Biochemist: The target is a hemerythrin domain-containing protein from an unclassified Sphingobium, possibly just one domain of it: MDLDLLHTQHAEITVTARQLADAIAQPAQPAGIGQLRWRLARIVMTHLALEDRIVYPALQRSPDPEQRAQAALLQRQMGGLAQQFADYTAGWSDDRITREWPLFCAQTRVILEVLDARIALEDRFFTPILPELQRLMRG

The starting binder is a nanobody, numbered sequentially along its chain: QVQLVESGGGLVQAGGSLRLSCAASGFTSRFYILYWYRQAPGKEREWVAAIFGGFGFTEYADSVKGRFTISRDNAKNTVYLQMNSLKPEDTAVYYCYVKGSRDYWGQGTQVTVSA

Structure prediction before any mutation:
Amino acid sequence: MDLDLLHTQHAEITVTARQLADAIAQPAQPAGIGQLRWRLARIVMTHLALEDRIVYPALQRSPDPEQRAQAALLQRQMGGLAQQFADYTAGWSDDRITREWPLFCAQTRVILEVLDARIALEDRFFTPILPELQRLMRG
Amino acid sequence: QVQLVESGGGLVQAGGSLRLSCAASGFTSRFYILYWYRQAPGKEREWVAAIFGGFGFTEYADSVKGRFTISRDNAKNTVYLQMNSLKPEDTAVYYCYVKGSRDYWGQGTQVTVSA
């Protein structure tokens, strides 16, 4: 797994999430909500699976006890987000979004803030150690 | 099975405070987002606040920021909504809600704020 992939996925998620956040700030449903939502769901689920299966296990093998402790803390606080995002995505069909636009906007705002918090925490943790993280992921 | 039970509603004068509780049980994961919603008579259900199962992450509707505080007691698996500086427009039935494999709503607790 490549360092460029992790950064690319964070950047792609950030851009797509911002587009969706702008769309749900409107009082009425704009065109293209389904496409934005599908794109975000796909890239988020792929990214969280990469982290949960590869990145965090690699950090648990780090020789640095501070890296292991920080990885454990993040997993304890933010674990299960993939399942939460999957349940959110599955629960909001296109028909339901149209019928319940205000409720959809509220729930979407919350899950985007949780996602943003995870990415921000991960960027602060991963960026200073990226060469070592890439080595751990290879090994 | 998942169960959400609200309590702590009542009648209070404007400027007063109430603390609502939502006892959650039957979830297979502790990593859920719990929302508070409210519904006044003749109005649509309105989001109030949310808390994610991790420590310290909360979000609020603009209309309640600075007055309401959501918190969680993980040992009791209970979420609280502390409502301060209450106004008559806060009068509503308050519901806790979790989005899991399906929608889980509590039965609601009435909050009435008199002028």

How does it sit?

Structural biologist: Every structure here is computed, so each effect on binding is a prediction, not a measurement. The nanobody lies across the target's helices. Its I33, Y35, W47, A50, F52 and F57 cover a patch around target V110, I111 and V114. Binder E59 and D103 form salt bridges with target R109 and R96, respectively.

Biochemist: What does the first trial, F55Q/F57S, do?

Structural biologist: Predicted binding is much weaker. Binder F55 only grazes target Q77, while F57 rests against target E113 and V114. The variant has no reliable pose. Losing hydrophobic surface may be the cause, but neither mutation is isolated.

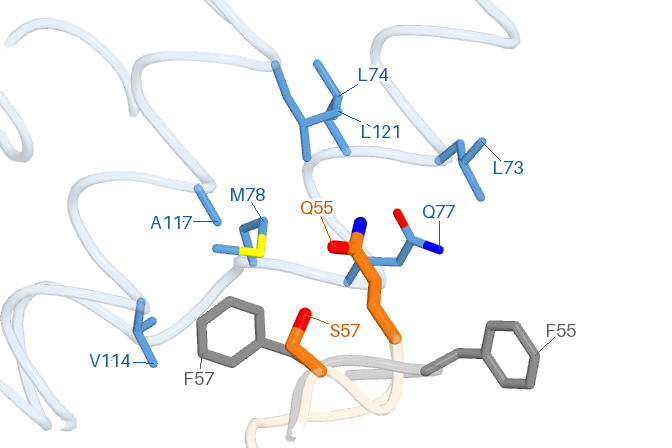
F55Q/F57S overlaid on the earlier pose near target Q77, M78 and V114, with old side chains gray, new ones orange and target residues blue. The close-ups each come from a single predicted structure, whose polar contacts are dashed; the description keeps to bonds found in a majority of the models.

Biochemist: And F55A/D103S?

Structural biologist: It is a large predicted loss. The pair trims binder F55 and removes the charge that D103 offers target R96. The lost salt bridge is a plausible cause, though the variant cannot be placed with confidence.

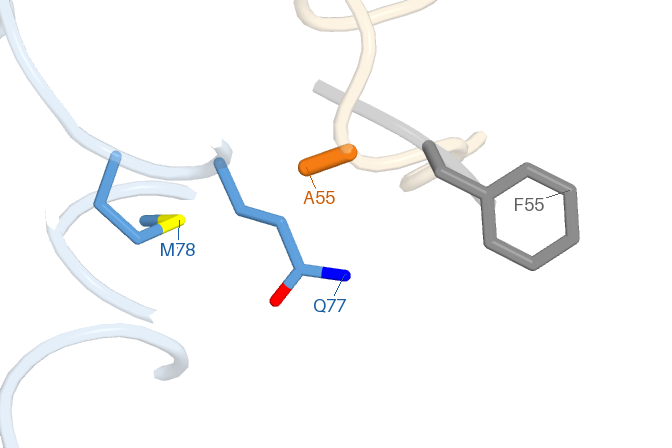
F55A overlaid on the earlier pose, beside target Q77 and M78.

Biochemist: What about F57V?

Structural biologist: Predicted affinity is higher, making this the best design so far. Valine keeps the contact with target V114, while binder E59 takes over packing against target E113. A compact hydrophobic side chain seems sufficient here.

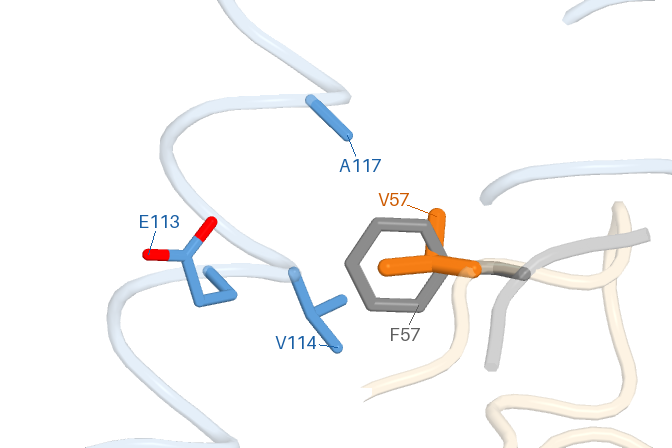
F57V beside target E113, V114 and A117.

Biochemist: With V57 carried forward, how does Y35Q/F55T fare?

Structural biologist: The modelled interaction gets much weaker, and the pose is uncertain. Beforehand, binder Y35 lies against target Q107 and V110, and F55 against target Q77, M78 and L121. Smaller polar residues probably cover these surfaces poorly.

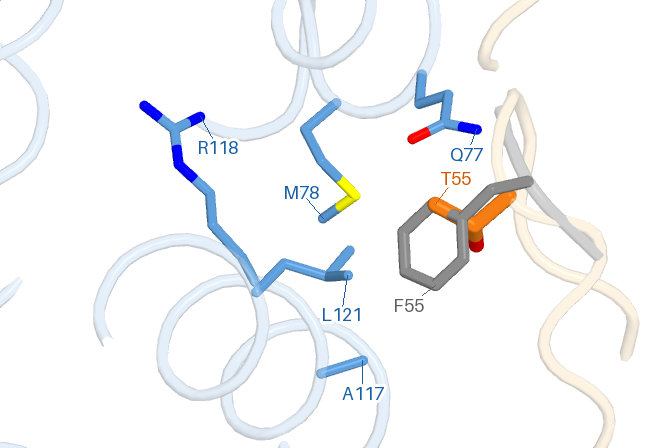
F55T overlaid on the earlier pose, near target Q77, M78 and L121.

Biochemist: And F55L?

Structural biologist: Predicted binding is about the same. Leucine still meets target Q77 and M78, and trades L121 for R118. The ring appears dispensable, but the mutation is not kept.

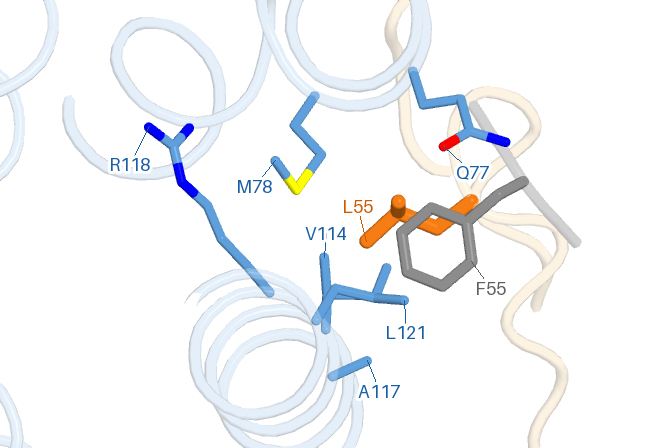
F55L among target Q77, M78, R118 and L121.

Biochemist: What happens with S101E?

Structural biologist: Predicted affinity hardly moves, so serine stays. Either side chain only brushes target D87, which may be why the added negative charge matters little.

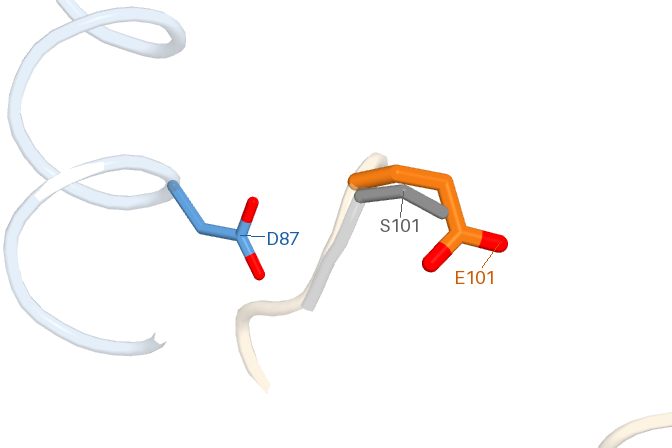
S101E near target D87.

Biochemist: How about F31I/F52D?

Structural biologist: That is predicted to impair binding severely, leaving no dependable pose. Binder F31 normally covers target G79 and G80 and makes a backbone hydrogen bond to Q84, while binder F52 touches target M78 and V114. Burying aspartate against those nonpolar residues could be costly, though either mutation may contribute.

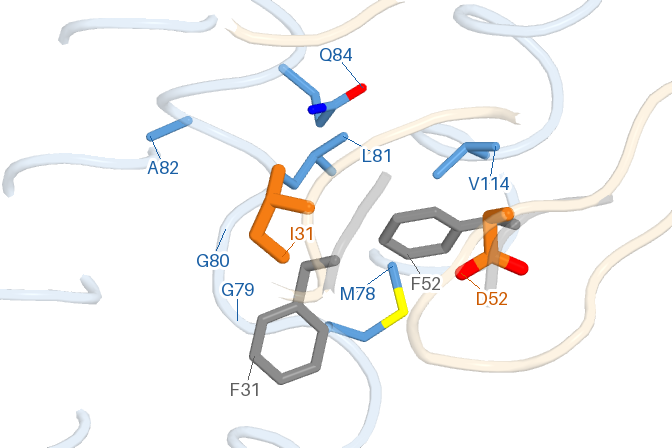
F31I/F52D overlaid on the earlier pose, near target M78, G80, Q84 and V114.

Biochemist: What does D103F do?

Structural biologist: Predicted binding is far weaker. Phenylalanine cannot form the salt bridge to target R96, and the binder's placement becomes unreliable. As a single mutation, this is more direct evidence that the aspartate matters.

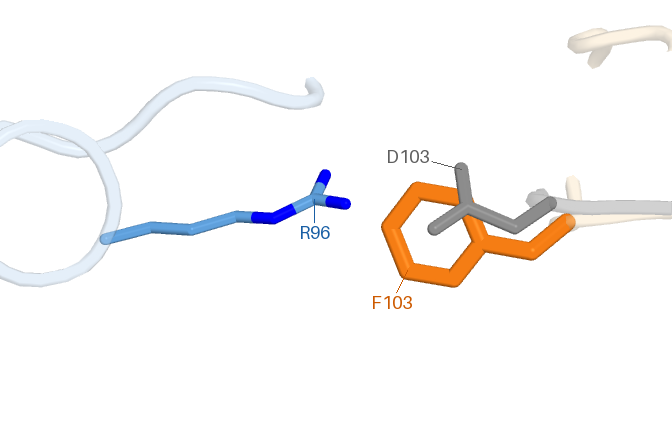
D103F overlaid on the earlier pose, beside target R96.

Biochemist: And E59D?

Structural biologist: It brings a large predicted gain and joins V57 in the best design so far. Like glutamate, aspartate pairs with target R109 and sits against the like-charged E113, so the local contacts don't explain it. Elsewhere, binder F31 gains contact with target Q77, binder Y32 meets target Q84, and a backbone hydrogen bond to Q84 passes from binder F31 to K99. The shorter side chain may let the nanobody settle differently.

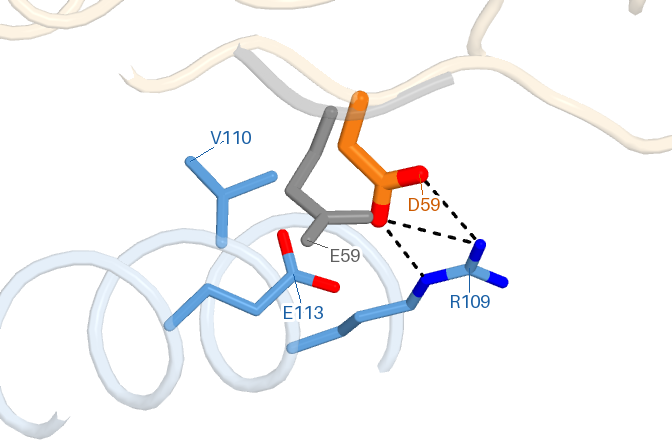
E59D beside target R109, V110 and E113.

Biochemist: On that background, what about G100R?

Structural biologist: Predicted affinity is lower, so glycine stays. Arginine makes a salt bridge with target D87, which glycine scarcely reaches, so the contacts alone would suggest the opposite. Perhaps the loop needs glycine's flexibility.

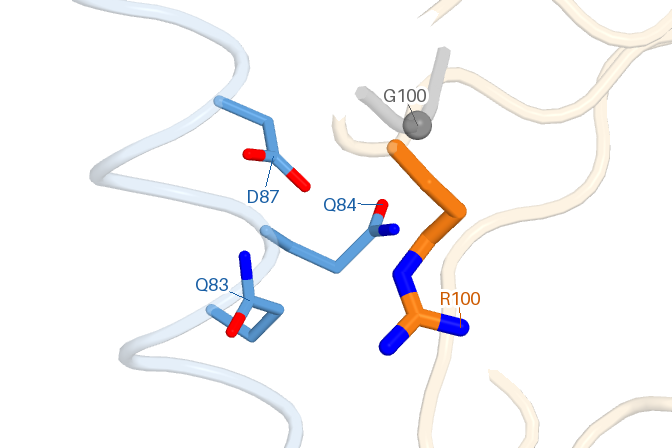
G100R near target Q83, Q84 and D87.

Biochemist: How does Y35H/D103E do?

Structural biologist: The modelled interaction gets far weaker, with no trustworthy pose. Histidine may cover target Q107 and V110 less well than tyrosine, and the longer glutamate may misalign the salt bridge to target R96. The trial cannot separate these effects.

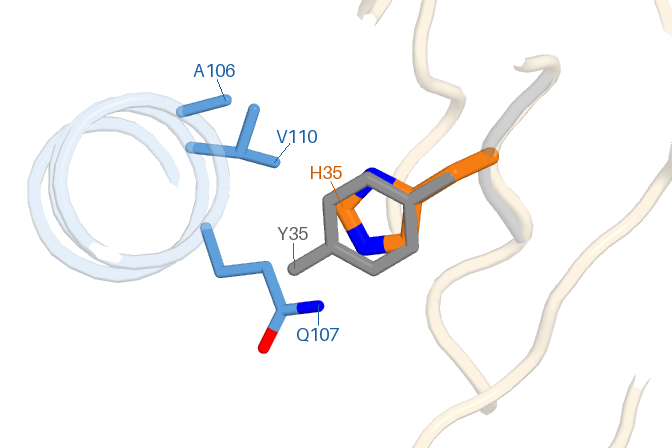
Y35H overlaid on the earlier pose, near target A106, Q107 and V110.

Biochemist: And I33L?

Structural biologist: Predicted binding is much weaker. Binder I33 nestles against target V110, I111 and V114, with a backbone hydrogen bond to Q84. Leucine's different branching may fit poorly in this particular design, but its pose is too uncertain to tell.

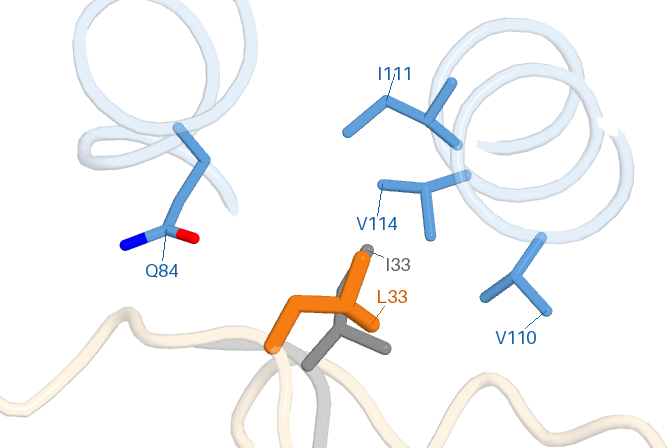
I33L among target Q84, V110, I111 and V114.

Biochemist: What comes of F55L/K99R?

Structural biologist: The pair is predicted to improve binding, and both mutations enter the best design so far. Binder F55 touches target Q77, V114, R118 and L121, whereas L55 meets M78, A117 and R118. Binder R99 keeps lysine's contacts with target Q84 and D87, still near the like-charged R96, and adds a hydrogen bond to D87's backbone. That bond may help, since F55L alone changed little, but that trial preceded E59D, so the credit stays with the pair.

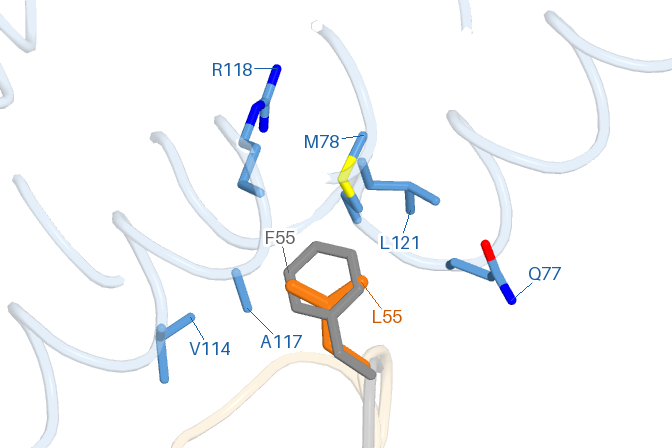
F55L near target M78, A117 and R118.

Biochemist: What about A50P/F52Y?

Structural biologist: Predicted affinity is far lower. The two positions still touch target V110 and V114, respectively, but binder Y32, W47 and L55 lose their packing against target Q84, V110 and R118, in that order. Proline's rigid backbone or tyrosine's added hydroxyl may disturb the wider fit.

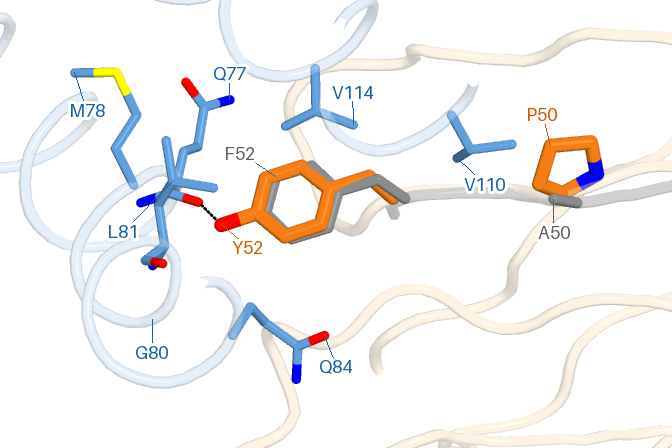
A50P/F52Y near target M78, V110 and V114.

Biochemist: And R30F?

Structural biologist: There is no clear predicted change, and arginine stays. It only skims target R76 and Q77, and phenylalanine finds no lasting contact, suggesting a peripheral position.

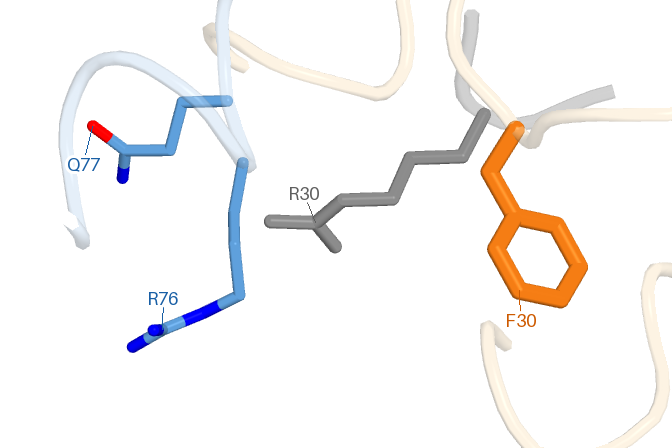
R30F near target R76 and Q77.

Biochemist: How does G54T fare?

Structural biologist: The modelled interaction is about as strong, so glycine remains. Threonine turns a glancing contact with target Q77 into packing and a hydrogen bond to its backbone. However, binder Y32 loses target Q84 and binder L55 loses target R118, so gains and losses may cancel.

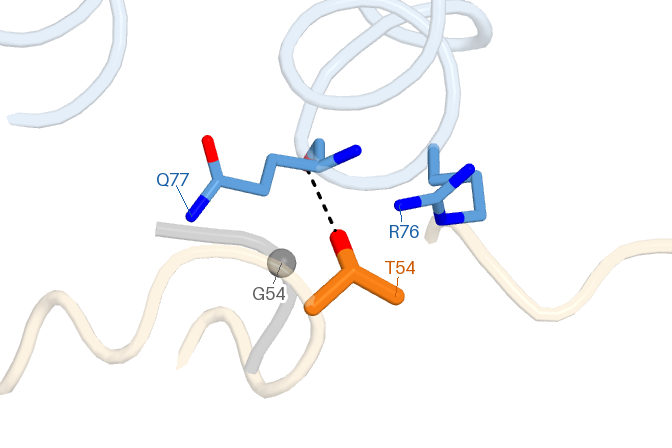
G54T beside target R76 and Q77.

Biochemist: What does I33L do with L55 and R99 present?

Structural biologist: Predicted binding is essentially unchanged, and isoleucine is retained. Leucine keeps the backbone hydrogen bond to target Q84 but packs only against I111, while binder Y35 gains a hydrogen bond to the backbone of target Q107. The same mutation was a large predicted loss before F55L/K99R, so its effect seems to depend on its surroundings.

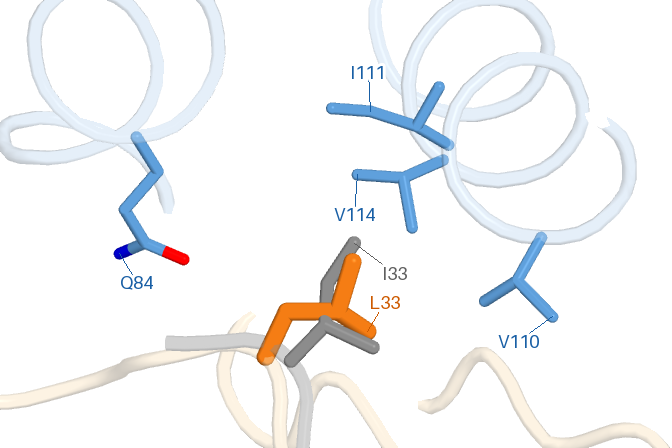
I33L beside target Q84, V110, I111 and V114.

Biochemist: Which design is best overall?

Structural biologist: It carries F55L/F57V/E59D/K99R, with a confidently modelled interface and much stronger predicted binding than the start: QVQLVESGGGLVQAGGSLRLSCAASGFTSRFYILYWYRQAPGKEREWVAAIFGGLGVTDYADSVKGRFTISRDNAKNTVYLQMNSLKPEDTAVYYCYVRGSRDYWGQGTQVTVSA

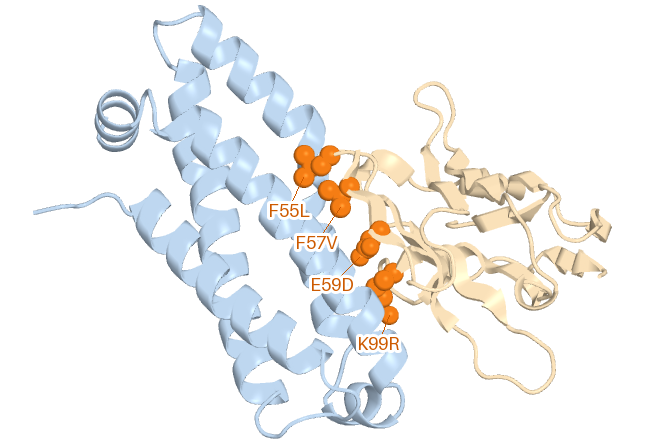
The final complex, with the target pale blue, the binder pale orange and side chains that differ from the start as orange spheres.

Biochemist: So what does this target want from a binder?

Structural biologist: The predictions favor hydrophobic and aromatic cover over target V110, I111 and V114, supplied by binder I33, Y35, W47, A50 and F52. Beside that core, they favor valine at binder position 57 and accept leucine or phenylalanine at 55. Binder F31 covers target G80, and binder Y37 meets target L103 and Q107. For charge, they favor aspartates at binder 59 and 103, facing target R109 and R96, and, together with L55, arginine at 99 against target D87.

They disfavor replacing binder D103, putting arginine at 100, combining P50 with Y52, and the paired mutations that swap interface aromatics for small or polar residues. An extra salt bridge or hydrogen bond does not guarantee a predicted gain, so each mutation is best judged in the design that will carry it.